User: The target is an HxlR family transcriptional regulator from Actinomycetes.

Target sequence: MSDARHADCPAREVLDHLTGRWAVLVLGVLRSRAHRYHELRAEVDGISDKMLSHTLRVLTGDGLLDRVVTAASPPEVTYSLTDLGRGASAALQPMLDWIRDHAEEITSAGRKKPDGVTRGARPTIGR

Starting binder: SKKEAEKVRKWIEEEIPKLYEELKKETPEVSEEEIKGKLDELRDAAYKMLDAAVEYGVSLNIVIAAFEILKDLVREIFRKKAN

In silico complex, binder last:
């Protein structure tokens, strides 16, 4: 548990993946049931195919999602939470809830952006 | 494991008083009741995360990392109030 490799690098890397903006939304949608790719694309507001594919690859690579190709015609890819993915999402929910409840207090430290930073033009191109 | 979870629980219990004394020292203008209230919320969230991690067999290092993030967020909240 306190091995520096386990405690510091691997756990933080997985935590960063789990708490990324798109990961939180994808995990939330999958909590209720498995989804096909296009269903996720439709339900996660604002996500691009590039961002969804990346998010799914990372979460699957971490062992948090199962990726199954259906026998449909044409074949479709279905995603669901693994037991580990369900557990990790559940374990982090209290942190996410606390952050949500205190979002204004947390963000008021950076309340005013410097002039020249527009919401959508530059930082949000990466959405 | 339950043994590892007890070690993490004890660590959380030790970290809370340390953070309390830190915040009292760094932000003396913030009331002790307000600091204590936020730390009670932090402890409660940490215990819930730990219990869920044990239940689902999730690495406790994730709980440790998440608790460190929450501590930093609490520090930021009170440092803003002090200014």
């Amino acid at each position: 548990m306190s091995d520096a490799r386990h405690a510091d690098c691997p756990a933080r890397e997985v935590l960063d993946h789990l708490t990324g903006r798109w990961a939180v939304l994808v995990l939330g949608v999958l909590r209720s049931r498995a989804h096909r790719y296009h269903e996720l694309r439709a339900e996660v507001d604002g996500i691009s195919d590039k961002m969804l594919s990346h998010t799914l690859r990372v979460l699957t690579g971490d062992g948090l999602l199962d990726r199954v190709v259906t026998a449909a015609s044409p074949p479709e890819v279905t995603y669901s939470l693994t037991d580990l993915g369900r557990g990790a999402s559940a374990a982090l929910q209290p942190m996410l809830d606390w952050i949500r409840d205190h979002a204004e207090e947390i963000t008021s430290a950076g309340r005013k952006k410097p002039d020249g930073v527009t919401r959508g033009a530059r930082p949000t191109i990466g959405r | 494991s339950k043994k590892e979870a007890e070690k993490v629980r004890k660590w959380i219990e030790e970290e809370i008083p340390k953070l309390y004394e830190e915040l009292k020292k760094e932000t003396p203008e913030v009331s002790e009741e307000e600091i204590k209230g936020k730390l009670d919320e932090l402890r409660d969230a940490a215990y819930k995360m730990l219990d869920a991690a044990v239940e689902y067999g999730v690495s406790l290092n994730i709980v440790i990392a998440a608790f460190e993030i929450l501590k930093d967020l609490v520090r930021e909240i009170f440092r803003k109030k002090a200014n």

Expert: All structures and outcomes here are computed predictions, and real binding may differ.

User: What would you expect from W11→Y in the binder?

Expert: Expect roughly unchanged binding. Neither aromatic ring, on the binder's first helix, makes steady contact with the target. The starting binder remains the working design.

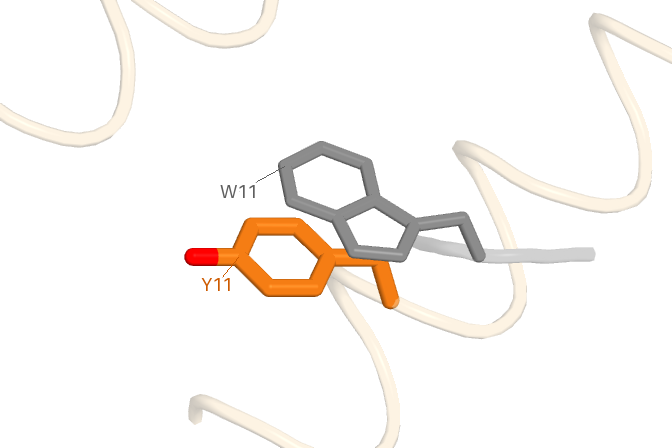
W11→Y, with no target residue close enough to draw; close-ups show old side chains gray, new ones orange and target residues blue. Dashes in these pictures mark polar contacts in a single prediction; a bond that most other predictions lack is treated as absent in the text.

User: Is A53→L/L73→K/K80→R an upgrade?

Expert: No, a large predicted downgrade, with no reliable pose. Binder A53 grazes the target's A91, and K80 rests on its S108 and A109. The likeliest culprit is the charge replacing binder L73, which nestles among the target's hydrophobic W98, I99 and I106.

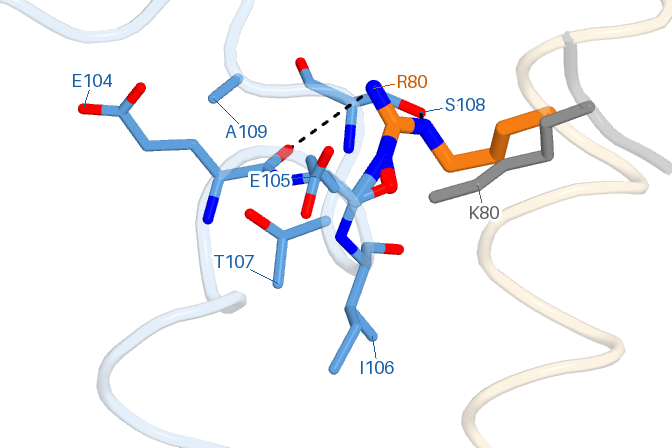
K80→R beside target residues E104 to A109.

User: True or false: N61→L/A65→M/L70→W weakens binding.

Expert: True, predicted binding is much weaker, and no convincing complex forms. On the third helix, N61 and A65 skim the target, while L70 lies against target M95 and W98. Larger side chains may crowd this face.

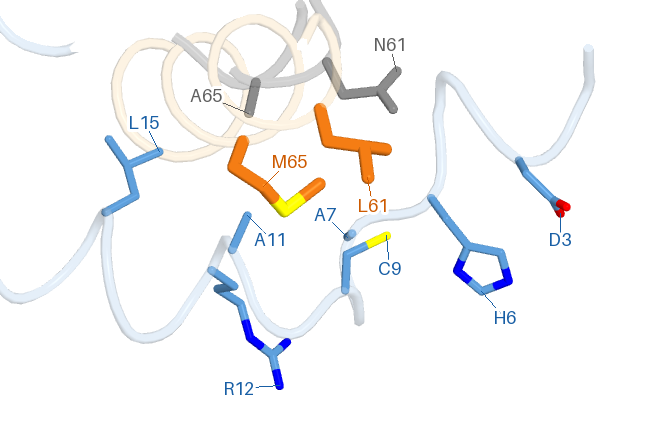
N61→L and A65→M near target A11, R12 and L15.

User: Does the E4→D variant still hold onto the target as well?

Expert: Yes, about as well in the prediction. Neither acid makes lasting contact from the first helix, so we keep E4.

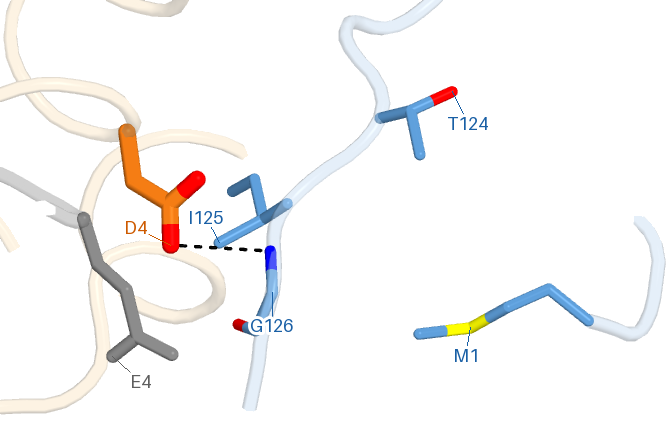
E4→D with target M1, T124, I125 and G126.

User: Which way does binding move with E4→K?

Expert: No real change is predicted. The pose shifts and binder N61 meets target A4, but the lysine finds no steady partner. The working design stays.

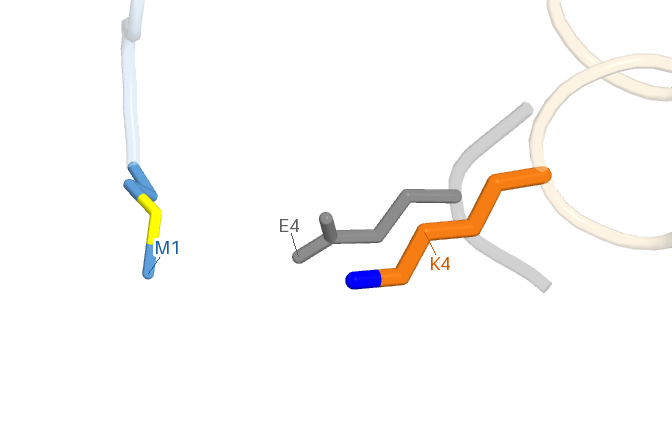
E4→K with target M1.

User: What would you expect from A66→F?

Expert: Expect much weaker binding, with no dependable pose. The small methyl of A66, on the third helix, fits against target L15. A phenyl ring probably needs more room than this spot offers.

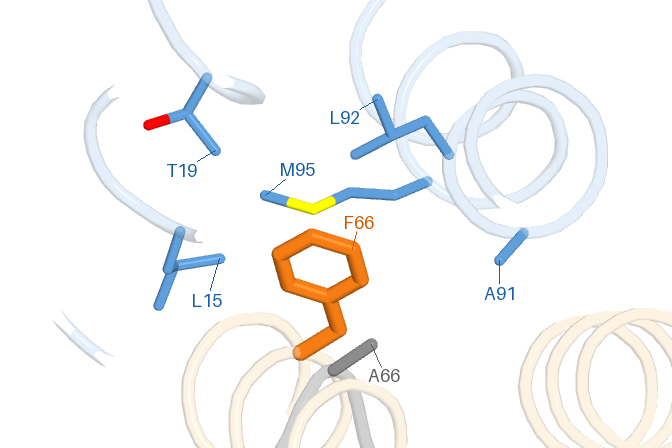
A66→F among target L15, T19, A91, L92 and M95.

User: Is Y56→L an upgrade?

Expert: No, a predicted downgrade. Y56, at the end of the second helix, covers target G87 and A90, while leucine reaches only A90. Glycine leaves the helix backbone exposed, which a broad, flat ring probably covers better.

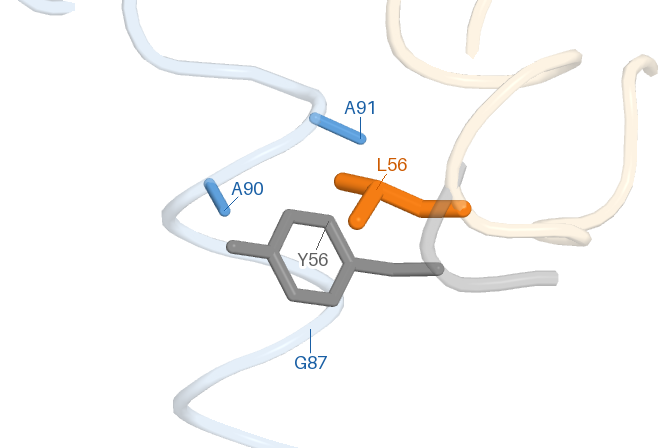
Y56→L beside target G87, A90 and A91.

User: True or false: Y56→Q/V58→T/K80→L weakens binding.

Expert: True, predicted binding falls sharply, leaving no reliable pose. Binder Y56 and the loop residue V58 together cover target G87, A88 and A90. Making both more polar may spoil that patch, though K80, against target S108 and A109, changes too.

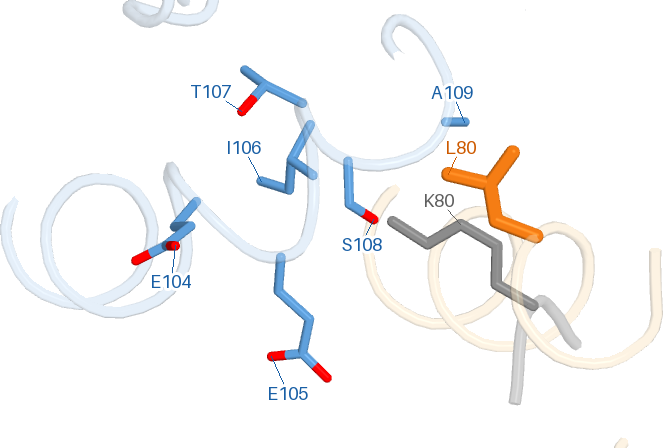
K80→L beside target residues E104 to A109.

User: Does E41→T/A45→L/L70→H hold on as well?

Expert: No, far less well in the prediction, without a settled pose. Binder E41 hydrogen-bonds to target W98 and H102, A45 brushes target P94, and L70 contacts target M95 and W98. Shortened reach, added bulk or polarity on a greasy surface could each hurt.

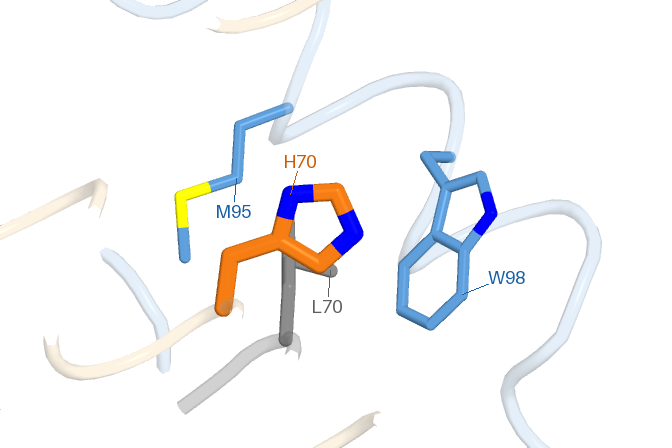
L70→H with target M95 and W98.

User: Which way does binding move with K7→A/W11→Y/K71→E?

Expert: Upward: predicted binding improves, and this becomes the working design. None of these positions held the target before. Now Y11 lies along target A121, R122 and P123, A7 grazes that proline, and E71 forms a salt bridge with target R119. Binder E15 and E68 also engage this tail, although E41 loses its bond to target W98.

W11→Y made little difference alone, so the other mutations appear to matter. Trading lysines for a neutral and an acidic residue plausibly suits the arginine-rich tail.

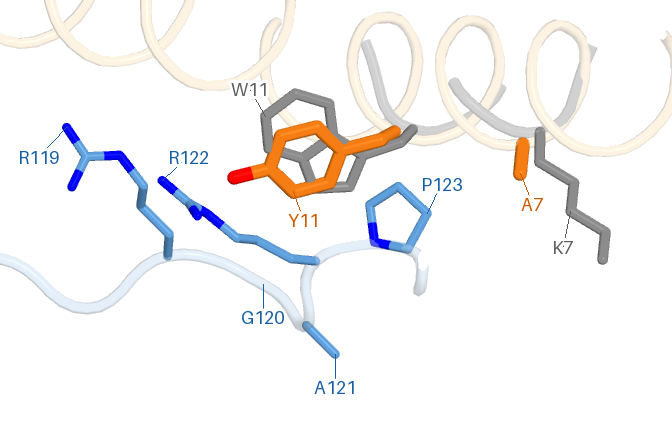
W11→Y and K7→A beside target R119 to P123, with the old binder laid onto the new pose.

User: What would you expect from E15→R/I69→K/L70→R?

Expert: Expect far weaker binding, with no trustworthy pose. Binder E15 contacts target R119 and G120, I69 touches target R12, L15 and M95, and L70 meets target M95 and W98. The new positive charges would face arginines or hydrophobic surface, both probably unwelcoming.

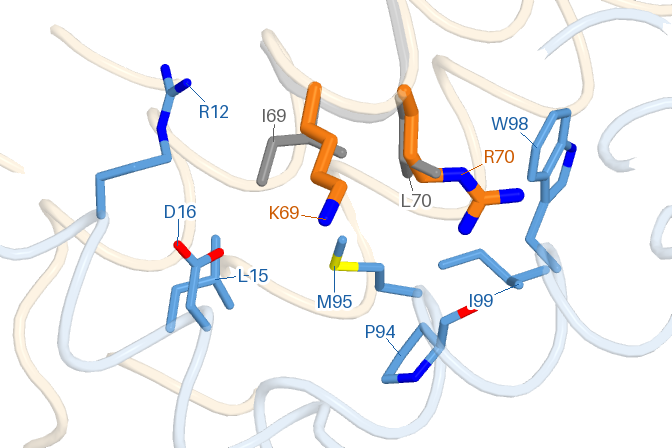
L70→R and I69→K near target R12, L15, M95 and W98, with the variant laid onto the earlier pose.

User: Is D44→E/I62→L/V74→T an upgrade?

Expert: Yes, a predicted upgrade, and all three mutations carry forward. Binder L62 keeps target L92 and trades target A11 for L15 and A88, perhaps fitting that hydrophobic patch better. Position 44 stays out of contact, and T74 only grazes target W98, where valine sat firmly. Binder I77 gains target H102, while K81 loses its salt bridge to target E105. No mutation can take sole credit.

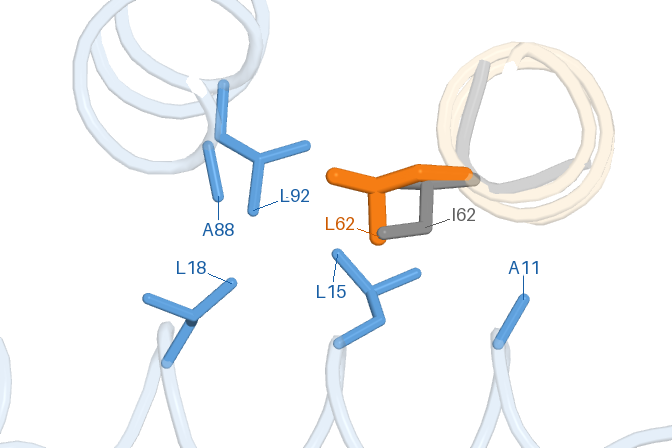
I62→L among target A11, L15, L18, A88 and L92.

User: True or false: E15→D/E41→P/L60→N weakens binding.

Expert: True, it is predicted to be weaker. The shorter D15 loses target R119 and G120, N60 gives up leucine's contact with target I125, and P41 cannot make glutamate's hydrogen bond to target H102. The pose shifts, and binder E4 also lets go of target I125 and G126, suggesting a looser grip on the tail.

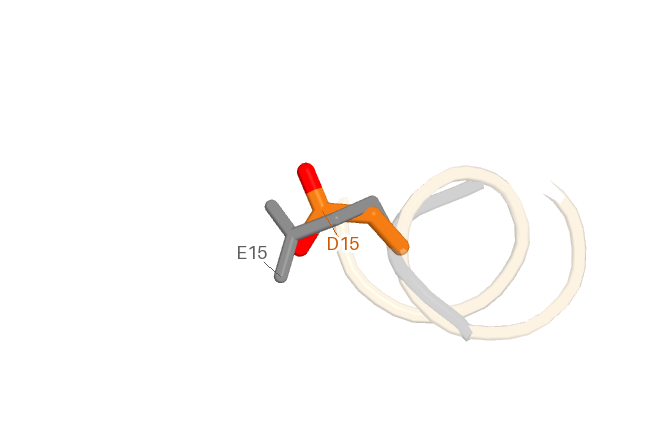
E15→D, with the old binder laid onto the new pose and no target residue close enough to draw.

User: Does A7→T/R75→Y/K80→G hold on as well?

Expert: Yes, about as well in the prediction. T7 gains firmer contact with target P123 and I125. Y75 keeps target V117 without arginine's like charge near target R119, and binder K81 regains target E105. However, G80 loses target S108, and binder Y11 and L60 slip off target A121 and I125, respectively. Gains and losses may cancel, and the working design stays.

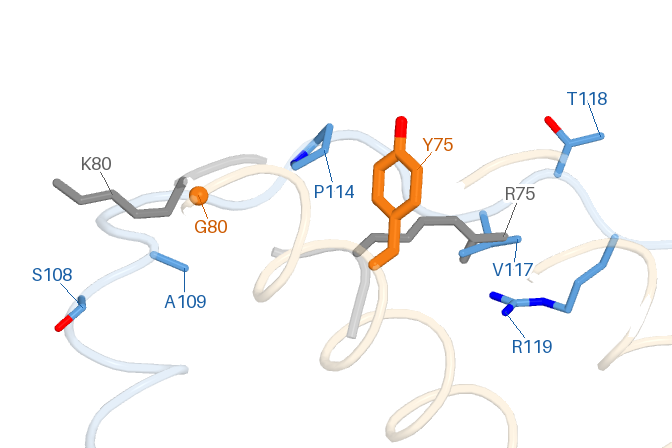
R75→Y and K80→G with target S108, A109, V117 and R119.

User: Which way does binding move with A45→L/M49→E/R75→V?

Expert: Steeply downward in the prediction. L45 adds target P94 to its contact with W98, and V75 adds target P114 to V117. E49 keeps methionine's neighbors, target P94 and M95, and bonds to the latter's backbone, but burying an acid there is probably costly. Binder K38 also loses its salt bridge to target E105, and E41 its bond to target H102.

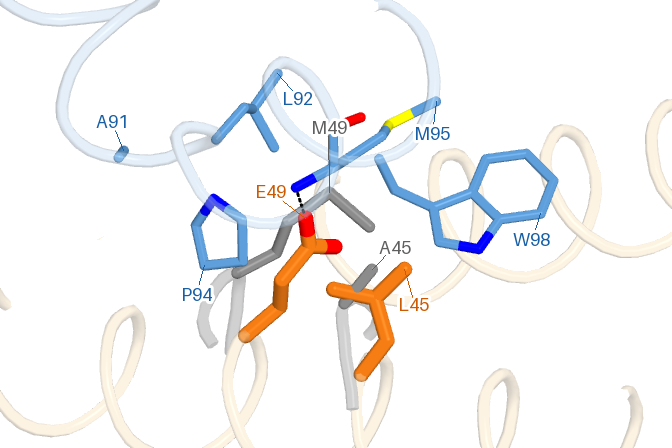
M49→E and A45→L near target P94, M95 and W98.

User: What would you expect from E4→F/E15→Q/E71→D?

Expert: Expect much weaker binding. The original glutamates hold the target's tail: E4 at I125 and G126, E15 at R119 and G120, and E71 at R119. No replacement keeps steady contact, the pose shifts, and binder Y11 leaves target A121 to P123. Both charge and reach may matter here.

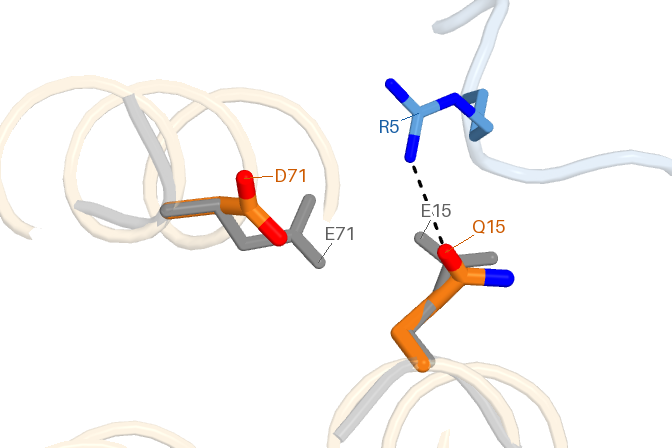
E15→Q and E71→D with target R5, the old binder laid onto the new pose.

User: Is I69→T an upgrade?

Expert: Yes, a predicted upgrade, and it joins the working design. Isoleucine leans on target R12, L15 and M95. Threonine gives up L15, keeps M95 and hydrogen-bonds to R12. Having both a methyl and a hydroxyl probably suits this border between greasy and charged surface.

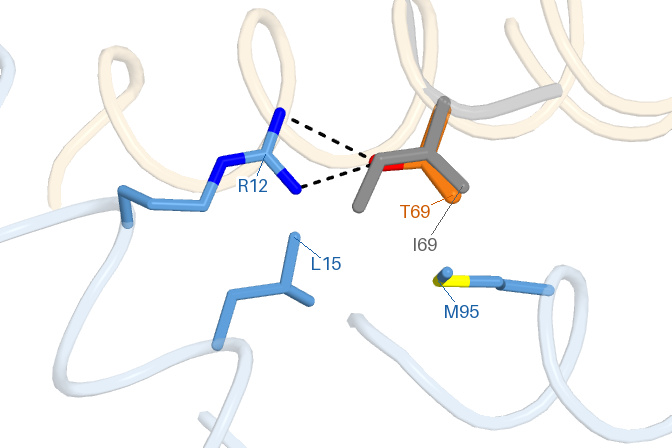
I69→T with target R12, L15 and M95.

User: True or false: A7→V/E15→Y/N61→Y weakens binding.

Expert: True, predicted binding is far weaker. Y15 loses target R119 and G120, while Y61 abandons asparagine's contact with target I125 and its bond to the R127 backbone. In the shifted pose, Y61 only brushes target A11, and V7 grazes target M1 instead of P123. Losing those tail anchors likely explains the drop.

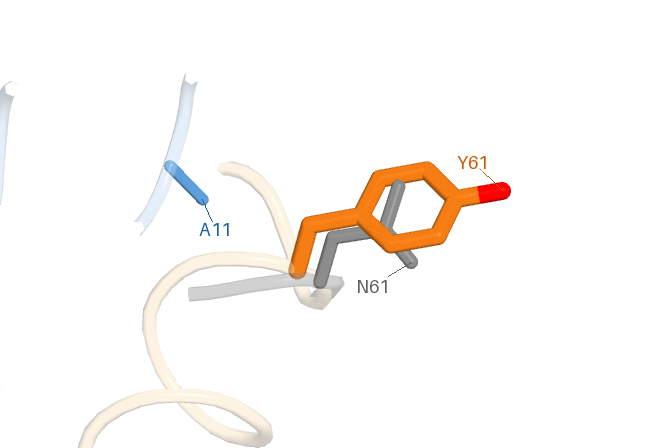
N61→Y with target A11, the old binder laid onto the new pose.

User: Which design is best overall?

Expert: The working design carrying K7→A/W11→Y/D44→E/I62→L/I69→T/K71→E/V74→T, which is predicted to bind far better than the starting binder.

Final sequence: SKKEAEAVRKYIEEEIPKLYEELKKETPEVSEEEIKGKLDELREAAYKMLDAAVEYGVSLNLVIAAFETLEDLTREIFRKKAN

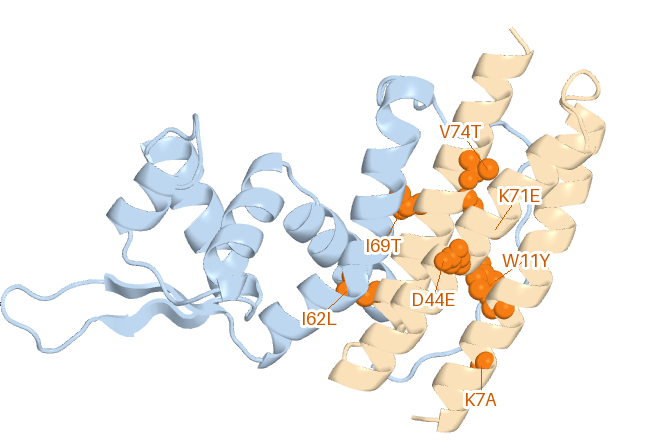
The final complex, with the target pale blue, the binder pale orange and side chains that differ from the start as orange spheres.

User: What does this target want from a binder?

Expert: The predictions favor a snug hydrophobic face against the target's helices: binder M49, L62, L70, L73 and I77 cover target L15, L92, P94, M95, W98 and I99. They favor a small residue at binder position 66, a flat ring at 56 over target G87, and threonine at 69 beside target R12. At the edge, binder K38 pairs with target E105, and E41 with target H102.

They also favor holding the target's tail. Binder E15, E68, E71 and D72 gather around its R119, Y11 lies along its A121 to P123, and E4, L60 and N61 meet its I125 to R127.

The predictions argue against charges in the hydrophobic face, bulk at position 66, and shortening or removing the glutamates that reach the tail. Apart from positions 56, 66 and 69, these preferences rest on contacts and combined mutations, so they are less certain.